# Antibody contacts on a Streptomyces carrier domain

The target was a carrier domain-containing protein from Streptomyces. The site comprised a helix near its N-terminus and the loop that follows, and the binder was an antibody Fv. All structures and binding effects described here were computed, and none was measured.

Target sequence: MTSPVQTVREFILGRNPQLGQVPDDLDLIDSRAINSLAFVEFIFLLEEITGEAIDPEDVNLDDFRTVKAIEARFFEQKAAR

Starting Fv: VH: EVQLQESGPGLVKPSQSLSLTCTVTGYSITSGYYWNWLRQLPGNKLEWMGYINYDGDTYYNPSLKRRISITRDTSKNQFFLQLNSVTTEDTATYYCARSEDGDPGTFYYWGQGTSVTVSS VL: DIQMTQTTSSLSASLGDRVTISCRASQDIYNYLNWYQQKPDGTVKLLIYYTSKLQSGVPSRFSGSGSGTDYSLTISNLDQDDIATYFCQQSVYLPATFGGGTKLEIK

Predicted complex (target, then binder):
């Protein structure tokens, strides 16, 4: 079973042949591992994983800056409590 | 168990092309993974050269980008290295290797290596 | 490109000894550090990946540690079969980059 975090890593790896891995702390924005076109596709991926719509006005760029931030914003809240 | 074996000429003249074959047994090169070429230059200098993946997509070391081509023959379960315009600085032992899905930069299985000398 | 440095190019030790081989990266590699063994006949095998995970079939007397830019391989209870050159390698970015190797001899 592929975890949500692993699904995110595979998405990023598939679009970035210069990466051998996606470290939790890698800055995905500054490294351009997620560009503007891939960002739209990435939002759709996150909606598919979480089952919830994502309003762009409710998130900011820092929510997507690292795999760690993505997990905290989108995946840990679903599993908490 | 997967096995990789390099083959090709051991001597190449400067300005010619170097062509090597990696023959893979125990796993189909179209079923998964990354199929890599590496070389060891004098002084223990290991250099990753590039890969062809299971879909046939390639990615090359920028240091070699205008001279390297990696191709395959899926019917023979082989992949190939071509390095153009060689000089004596391309004298090395050449290896093929497999890296795994999700880990293209880690080389889990290696061929035995084949020595290539570039000399007049 | 990430530069990998092994400052010790060769090392001599006795059977049964414990040795440590060091490796330094030019920038953080997030523990994506591998170790390879190259035997005198030129054959290469992966020993350790992700700093400390042993590849299948590798004896437990091999161990790895480190973080950030500083990593090490420790070989305990040295055996004659450990005569080899050991390379570190980062796997975070392509091109994959290797250290210069540390040749181990047993006196």
């Amino acid at each position: 079973m592929t975890s949500p975090v692993q699904t995110v890593r595979e998405f990023i790896l598939g679009r970035n042949p210069q990466l051998g891995q996606v470290p939790d702390d890698l800055d995905l924005i500054d490294s351009r591992a997620i560009n503007s076109l891939a960002f739209v596709e990435f939002i759709f991926l996150l909606e598919e994983i979480t089952g919830e719509a994502i309003d762009p006005e409710d998130v900011n760029l820092d929510d997507f800056r690292t795999v760690k931030a993505i997990e905290a914003r989108f995946f840990e809240q679903k599993a908490a409590r | 168990e997967v096995q990789l074996q390099e083959s090709g000429p051991g001597l190449v003249k400067p300005s010619q092309s170097l062509s090597l074959t990696c023959t893979v047994t125990g796993y189909s090169i179209t079923s998964g993974y990354y199929w890599n070429w590496l070389r060891q230059l004098p002084g223990n200098k290991l250099e990753w050269m590039g890969y062809i993946n299971y879909d046939g997509d390639t990615y090359y070391n920028p240091s070699l980008k205008r001279r390297i081509s990696i191709t395959r023959d899926t019917s023979k379960n082989q992949f190939f290295l071509q390095l153009n315009s060689v000089t004596t600085e391309d004298t090395a032992t050449y290896y093929c290797a497999r890296s795994e899905d999700g880990d293209p930069g880690t080389f889990y299985y290696w061929g035995q290596g084949t020595s290539v000398t570039v000399s007049s | 490109d990430i530069q990998m440095t092994q400052t010790t190019s060769s090392l001599s030790a006795s059977l049964g000894d414990r040795v440590t081989i060091s490796c330094r990266a030019s920038q953080d590699i997030y523990n994506y550090l591998n170790w390879y063994q190259q035997k005198p006949d030129g054959t290469v095998k992966l020993l350790i990946y992700y700093t400390s995970k042993l590849q299948s079939g590798v004896p437990s007397r091999f161990s790895g540690s480190g973080s950030g830019t500083d990593y090490s391989l420790t070989i305990s209870n040295l055996d004659q079969d450990d005569i080899a050159t050991y390379f570190c390698q980062q796997s975070v970015y392509l091109p994959a980059t290797f250290g210069g190797g540390t040749k181990l001899e047993i006196k």

Residues are numbered sequentially along each chain, without an antibody numbering scheme. Each variant was built on and compared with the baseline, the best design up to that point.

## Light-chain CDR3 and CDR2

The first variant put isoleucine in place of light-chain Val92, which lay against target Pro23 and made backbone hydrogen bonds with Gly20 and Gln21. Predicted binding improved, and this became the baseline. Ile92 kept the Gly20 bond but not the Gln21 bond, and light-chain Tyr30 left Pro23 and Asp25. Meanwhile, heavy-chain Tyr34 reached target Glu10 and heavy-chain Asp101 reached Gln6, suggesting that the Fv had shifted toward the helix.

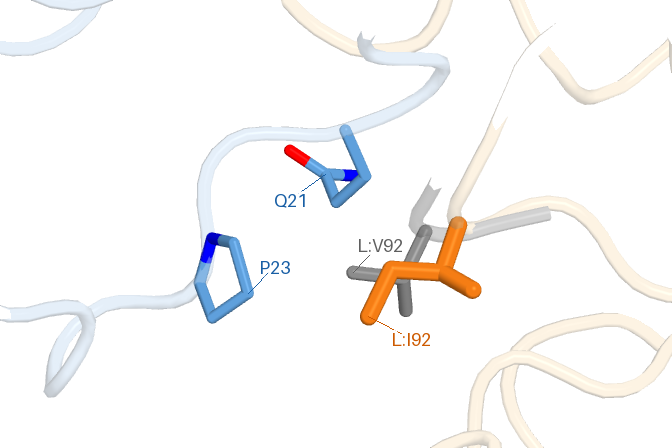
Isoleucine in place of light-chain Val92 near target Gln21 and Pro23, with the old side chain gray, the new one orange and target residues blue. Here and below, any dashes link polar atoms that lie close in one sampled model; a bond that most other predictions lack is treated as absent in the text.

Asparagine was tried in place of light-chain Ser52, which had no steady contact with the target. Predicted binding was unchanged, and serine stayed. Asparagine did not engage the target either.

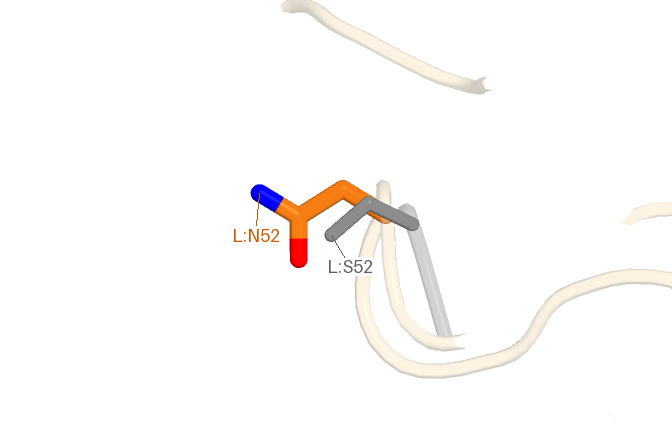
Asparagine in place of light-chain Ser52, with no target residue close enough to draw.

## The heavy chain beside the helix

Threonine went in place of heavy-chain Asp101, whose backbone bonded to target Gln6 and whose carboxylate sat near Glu10. The modelled interaction got stronger, and the mutation was carried forward. Thr101 kept the Gln6 bond and packed against Glu10, as did heavy-chain Tyr54. Removing the repulsion between two acids probably let these surfaces settle together.

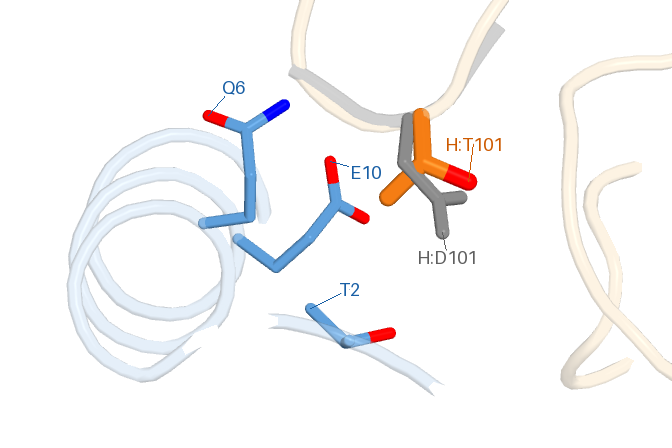
Threonine in place of heavy-chain Asp101, with target Thr2, Gln6 and Glu10.

Another variant had methionine in place of heavy-chain Ser31, a residue without stable target contacts. It was predicted to be harmless but was not adopted. Even the longer side chain found no lasting partner.

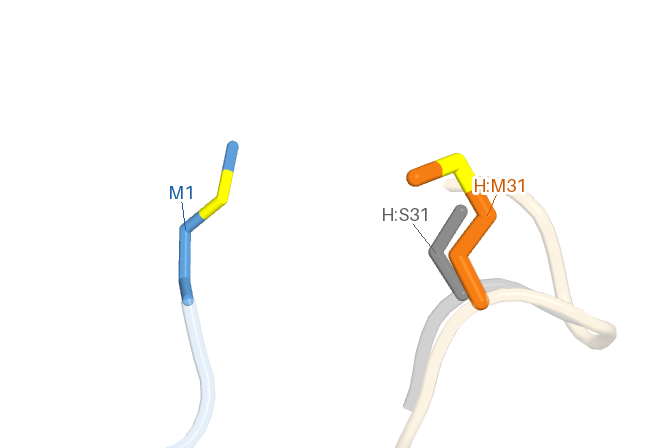
Methionine in place of heavy-chain Ser31, with target Met1.

## The light chain around target Pro23

Three light-chain mutations came together: phenylalanine in place of Tyr32, leucine in place of Ile92 and phenylalanine in place of Tyr93. Tyr32 had rested on target Gln21 and Pro23, Ile92 on Pro23 with a backbone bond to Gly20, and Tyr93 on Leu19. Predicted binding was greatly reduced, and the set was discarded. The local contacts survived and Leu92 added a Gln21 backbone bond, but heavy-chain Tyr34 and Tyr54 lost their hydrogen bonds to target Glu10. The Fv may have tilted away from the helix, though no single mutation could be blamed.

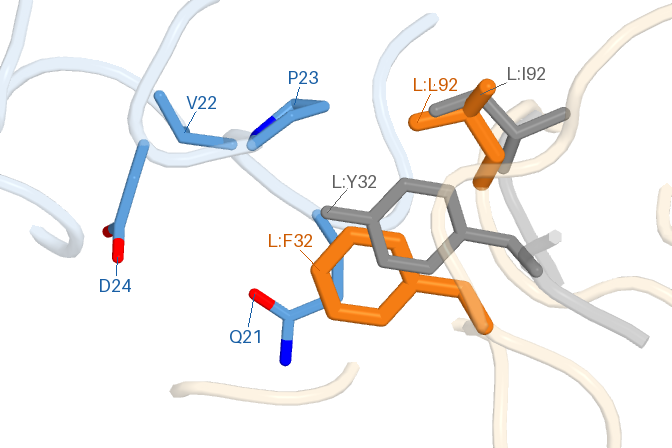
Leucine in place of light-chain Ile92 and phenylalanine in place of Tyr32, with target Gln21, Val22, Pro23 and Asp24.

Glutamate was placed at light-chain Tyr30, which had no steady target contact in the baseline. The mutation was computed to be unfavorable and was dropped. Glu30 sat close to target Asp25, and both tyrosine bonds to Glu10 again disappeared. Charge repulsion plausibly disturbed the whole pose.

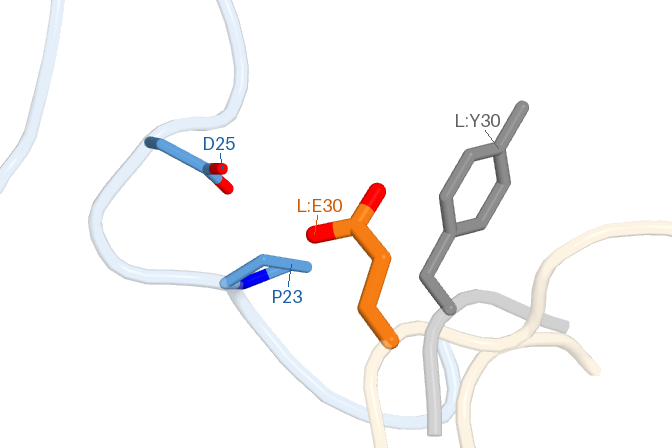
Glutamate in place of light-chain Tyr30, with target Pro23 and Asp25.

Asparagine in place of light-chain Ser52, still free of target contacts, was retried on the newer baseline. Once more predicted binding stayed level, and serine remained. Neither side chain engaged the target.

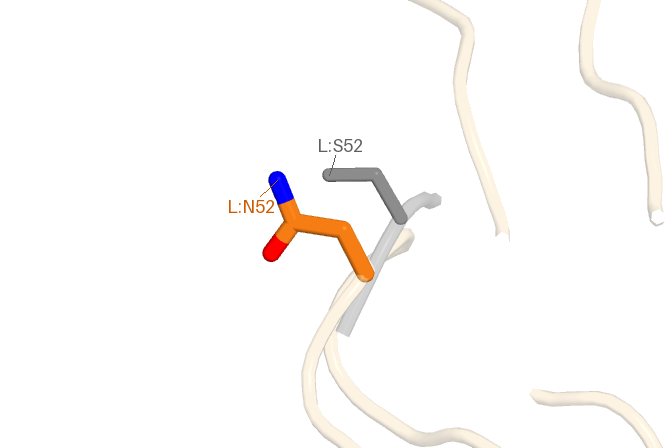
Asparagine in place of light-chain Ser52, with no target residue within drawing range.

## Both CDR3 loops around target Gly20

One variant combined glutamate in place of heavy-chain Asp103, alanine in place of heavy-chain Gly105 and phenylalanine in place of light-chain Leu94. Asp103 had hydrogen-bonded to target Gln21 and Gly105 to the Gly20 backbone, while Leu94 bonded to the Gln18 backbone and touched Gly20. The modelled interaction got much weaker, so the baseline stood. Phe94 kept its bond and spread over Gln18 to Gly20, but Glu103 and Ala105 only grazed the loop. Their lost hydrogen bonds may have outweighed the added packing.

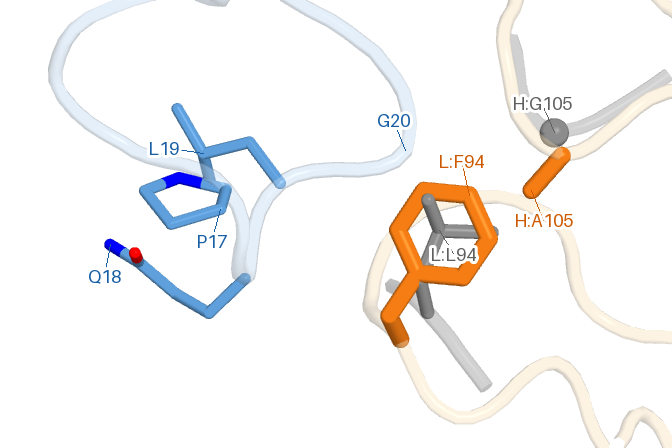
Phenylalanine in place of light-chain Leu94 and alanine in place of heavy-chain Gly105, with target Pro17 to Gly20.

Glycine in place of heavy-chain Ser31 was combined with histidine in place of heavy-chain Gly105 and tyrosine in place of light-chain Ser91. Ser31 had no regular partner, Gly105 bonded to target Gly20, and Ser91 brushed Gly20 and Gln21. The combination was predicted to be very harmful and was rejected. No reliable bound arrangement emerged, so its contacts could not be read. Two rings replacing small residues may have crowded the target loop.

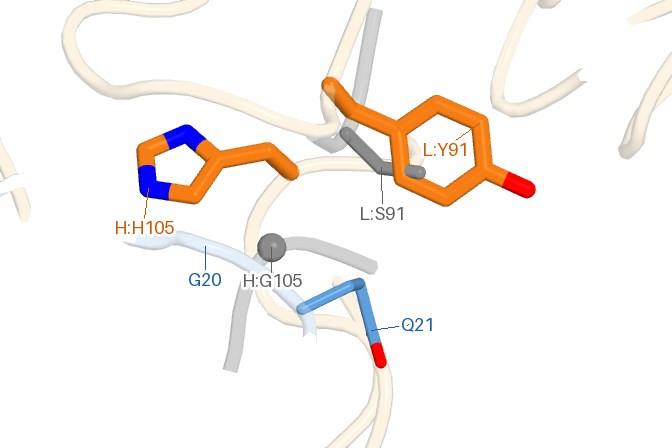
Tyrosine in place of light-chain Ser91 and histidine in place of heavy-chain Gly105, with target Gly20 and Gln21.

## Heavy-chain CDR1 and CDR3

Lysine was introduced in place of heavy-chain Tyr34, which both hydrogen-bonded to and packed against target Glu10. Predicted binding fell sharply, and tyrosine was retained. Despite its opposite charge, Lys34 made no steady contact, while heavy-chain Tyr54 lost Glu10 and Thr101 lost Gln6. The rigid ring probably positioned a hydrogen-bond donor in a way that flexible lysine could not.

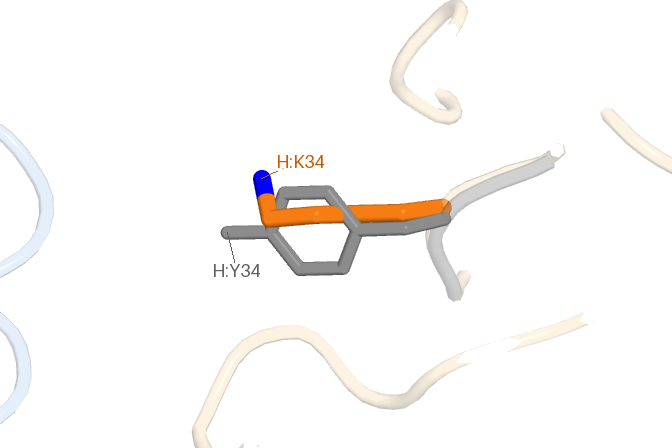
Lysine in place of heavy-chain Tyr34, with the old binder laid onto the new pose and no target residue close enough to draw.

A further variant carried asparagine in place of heavy-chain Tyr33, arginine in place of heavy-chain Pro104 and leucine in place of light-chain Tyr32. Tyr33 had no stable contact, Pro104 lay on target Leu13 and Gly20, and Tyr32 on Gln21 and Pro23. The set was computed to be favorable, and all three entered the baseline.

Arg104 hydrogen-bonded to the backbone of target Leu13, Asn16, Pro17 and Leu19, and its own backbone paired with Gly20. Arginine's several donors suit the carbonyls exposed where a helix ends, although this variant could not apportion credit. Leu32 preserved the old packing and Asn33 had no steady partner. Light-chain Tyr50 gained a bond to the target Asp24 backbone, while heavy-chain Thr101 lost its bond to Gln6.

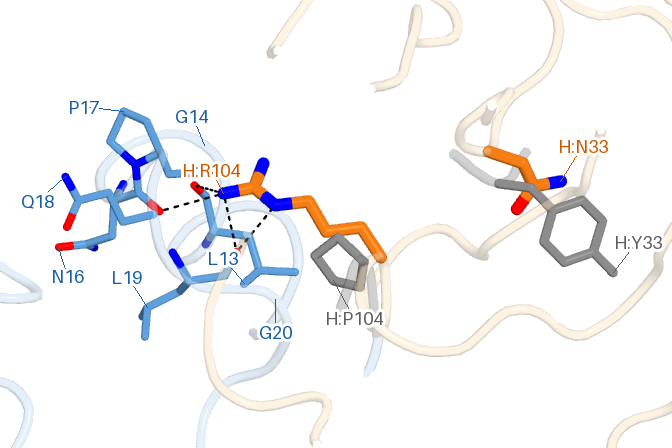
Arginine in place of heavy-chain Pro104 and asparagine in place of Tyr33, with target Leu13, Gly14 and Asn16 to Gly20.

Serine was tested in place of heavy-chain Gly102, whose backbone bonded to target Glu10 and Gln21. The modelled interaction weakened, and glycine stayed. Ser102 bonded to Gln6 instead, and heavy-chain Tyr34 and Tyr54 lost their bonds to Glu10. Bridging helix and loop may require glycine's small size or backbone freedom.

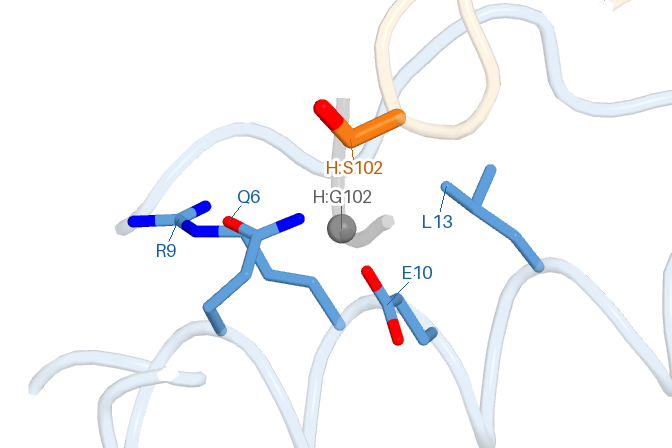
Serine in place of heavy-chain Gly102, with target Gln6, Arg9, Glu10 and Leu13.

## Contacts along the target loop

Three starting residues were restored together: proline in place of heavy-chain Arg104, tyrosine in place of light-chain Leu32 and valine in place of light-chain Ile92. Arg104 had held the target backbone from Leu13 to Gly20, Leu32 touched Gln21 and Pro23, and Ile92 touched Pro23 and bonded to Gly20. Predicted binding was reduced, and the baseline was kept. Pro104 retained only packing on Leu13 and Gly20, and light-chain Tyr50 lost its Asp24 bond. These losses likely mattered, though the three mutations were not separated here.

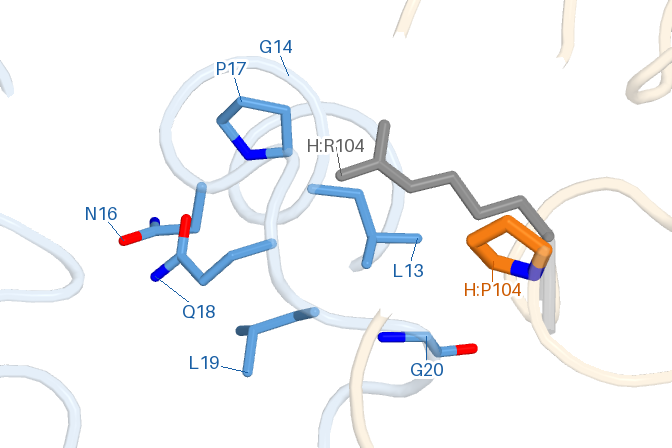
Proline in place of heavy-chain Arg104, with target Leu13, Gly14 and Asn16 to Gly20.

Histidine went in place of light-chain Leu94, which bonded to the target Gln18 backbone and touched Gly20. Predicted binding was essentially unchanged, and leucine remained. His94 kept the backbone bond and lay against Gln18 and Leu19, while heavy-chain Arg104 lost its Pro17 bond. A main-chain contact can survive a side-chain swap, which may explain the tolerance.

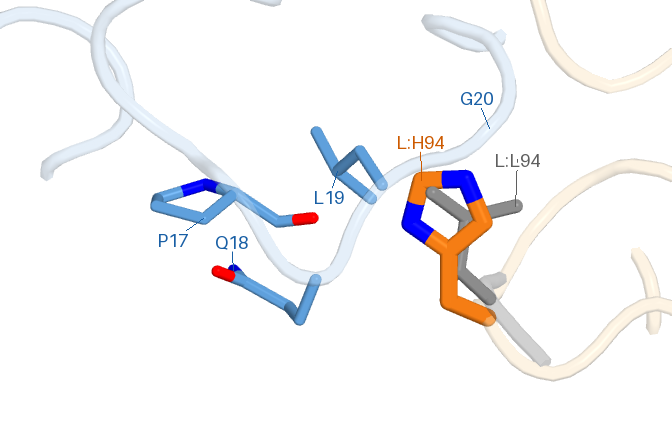
Histidine in place of light-chain Leu94, with target Pro17 to Gly20.

Proline alone was then put in place of heavy-chain Arg104, with its network of bonds to the target backbone. This was predicted to be harmful and was not kept. Proline, which has no hydrogen-bond donor, merely rested on Leu13 and Gly20, and light-chain Tyr50 lost target Asp24. The comparison isolated a contribution from arginine, most likely through those backbone bonds.

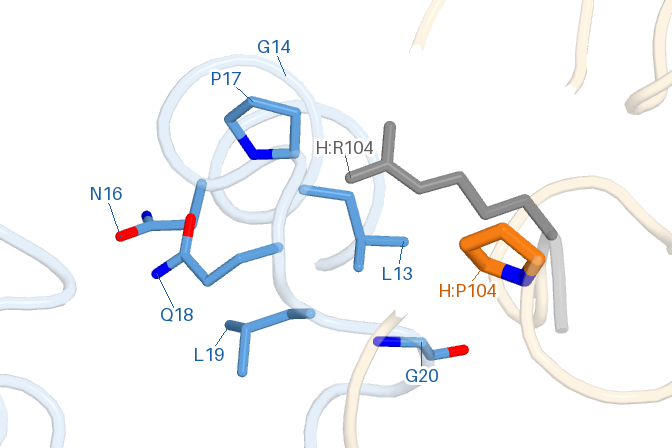
The single mutation to proline in place of heavy-chain Arg104, with target Leu13, Gly14 and Asn16 to Gly20.

## Across the helix and loop

A heavy-chain variant had asparagine in place of Tyr34, glutamate in place of Tyr59 and threonine in place of Asp103. These had respectively bonded to target Glu10, covered Pro17 and Gln18, and bonded to Gln21. It was computed to be strongly unfavorable and was set aside. Asn34 had no steady contact, Glu59 hardly reached Pro17, and Thr103 touched Gln21 without a hydrogen bond. Heavy-chain Tyr54 and Thr101 also left Glu10, so the loss was probably spread over both helix and loop.

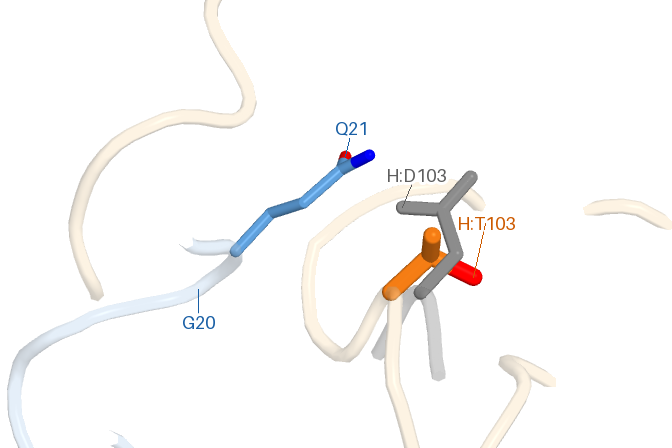
Threonine in place of heavy-chain Asp103, with target Gly20 and Gln21 and the old binder laid onto the new pose.

Threonine was tried in place of light-chain Ile92, which bonded to target Gly20 and lay against Pro23. The modelled interaction held about steady, and isoleucine stayed. Thr92 kept the backbone bond without the Pro23 packing, suggesting that this packing was dispensable in this baseline.

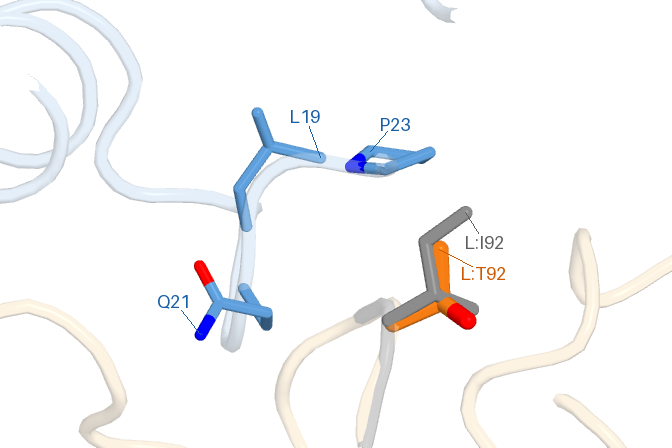
Threonine in place of light-chain Ile92, with target Leu19, Gln21 and Pro23.

Phenylalanine in place of heavy-chain Gly102 came with methionine in place of heavy-chain Arg104 and aspartate in place of light-chain Tyr50. Gly102 had bridged target Glu10 and Gln21, Arg104 had bonded along the backbone from Leu13 to Gly20, and Tyr50 had held Asp24. Predicted binding was reduced, and the variant was dropped. Phe102 packed on Gln6, Arg9 and Glu10, but the tyrosine bonds to Glu10 vanished. Met104 touched Leu13 and Gly20 with only its main-chain bond remaining, and Asp50 just skimmed Gln21. New packing apparently did not make up for the lost hydrogen bonds.

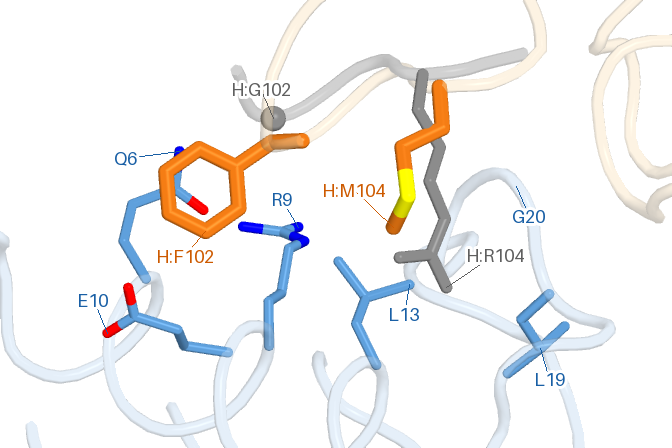
Methionine in place of heavy-chain Arg104 and phenylalanine in place of Gly102, with target Gln6, Arg9, Glu10, Leu13, Leu19 and Gly20 and the old binder laid onto the new pose.

## What the target wants from a binder

The best design carried heavy-chain Asn33, Thr101 and Arg104 with light-chain Leu32 and Ile92. Its predicted binding was greatly improved over the start, and its interface was modelled with confidence.

Final Fv: VH: EVQLQESGPGLVKPSQSLSLTCTVTGYSITSGNYWNWLRQLPGNKLEWMGYINYDGDTYYNPSLKRRISITRDTSKNQFFLQLNSVTTEDTATYYCARSETGDRGTFYYWGQGTSVTVSS VL: DIQMTQTTSSLSASLGDRVTISCRASQDIYNLLNWYQQKPDGTVKLLIYYTSKLQSGVPSRFSGSGSGTDYSLTISNLDQDDIATYFCQQSIYLPATFGGGTKLEIK

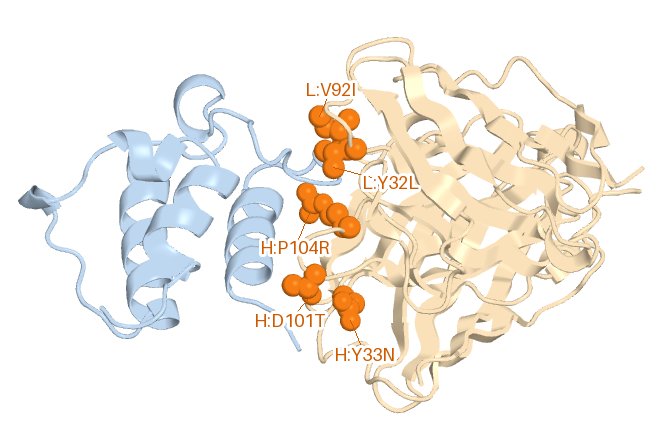
The final complex, with the target pale blue, the binder pale orange and side chains that differ from the start as orange spheres.

The predictions favored holding the helix and loop together. At target Glu10, they favored hydrogen-bonding tyrosines at heavy-chain 34 and 54, neutral threonine at 101 and glycine at 102. Along the target backbone from Leu13 to Gly20, they favored arginine at heavy-chain 104.

The preferred design also kept heavy-chain Asp103 on target Gln21, Tyr59 over Pro17 and Gln18, and small residues at heavy-chain 105 and light-chain 91, although these were only changed in combinations. Light-chain 92 and 94 supplied backbone bonds and tolerated threonine and histidine respectively, while light-chain Tyr30, Leu32 and Tyr50 covered target Pro23 and Asp24.

The predictions argued against acids facing target Glu10 or Asp25, side chains at heavy-chain 102, and trading well-placed hydrogen bonds for bulk.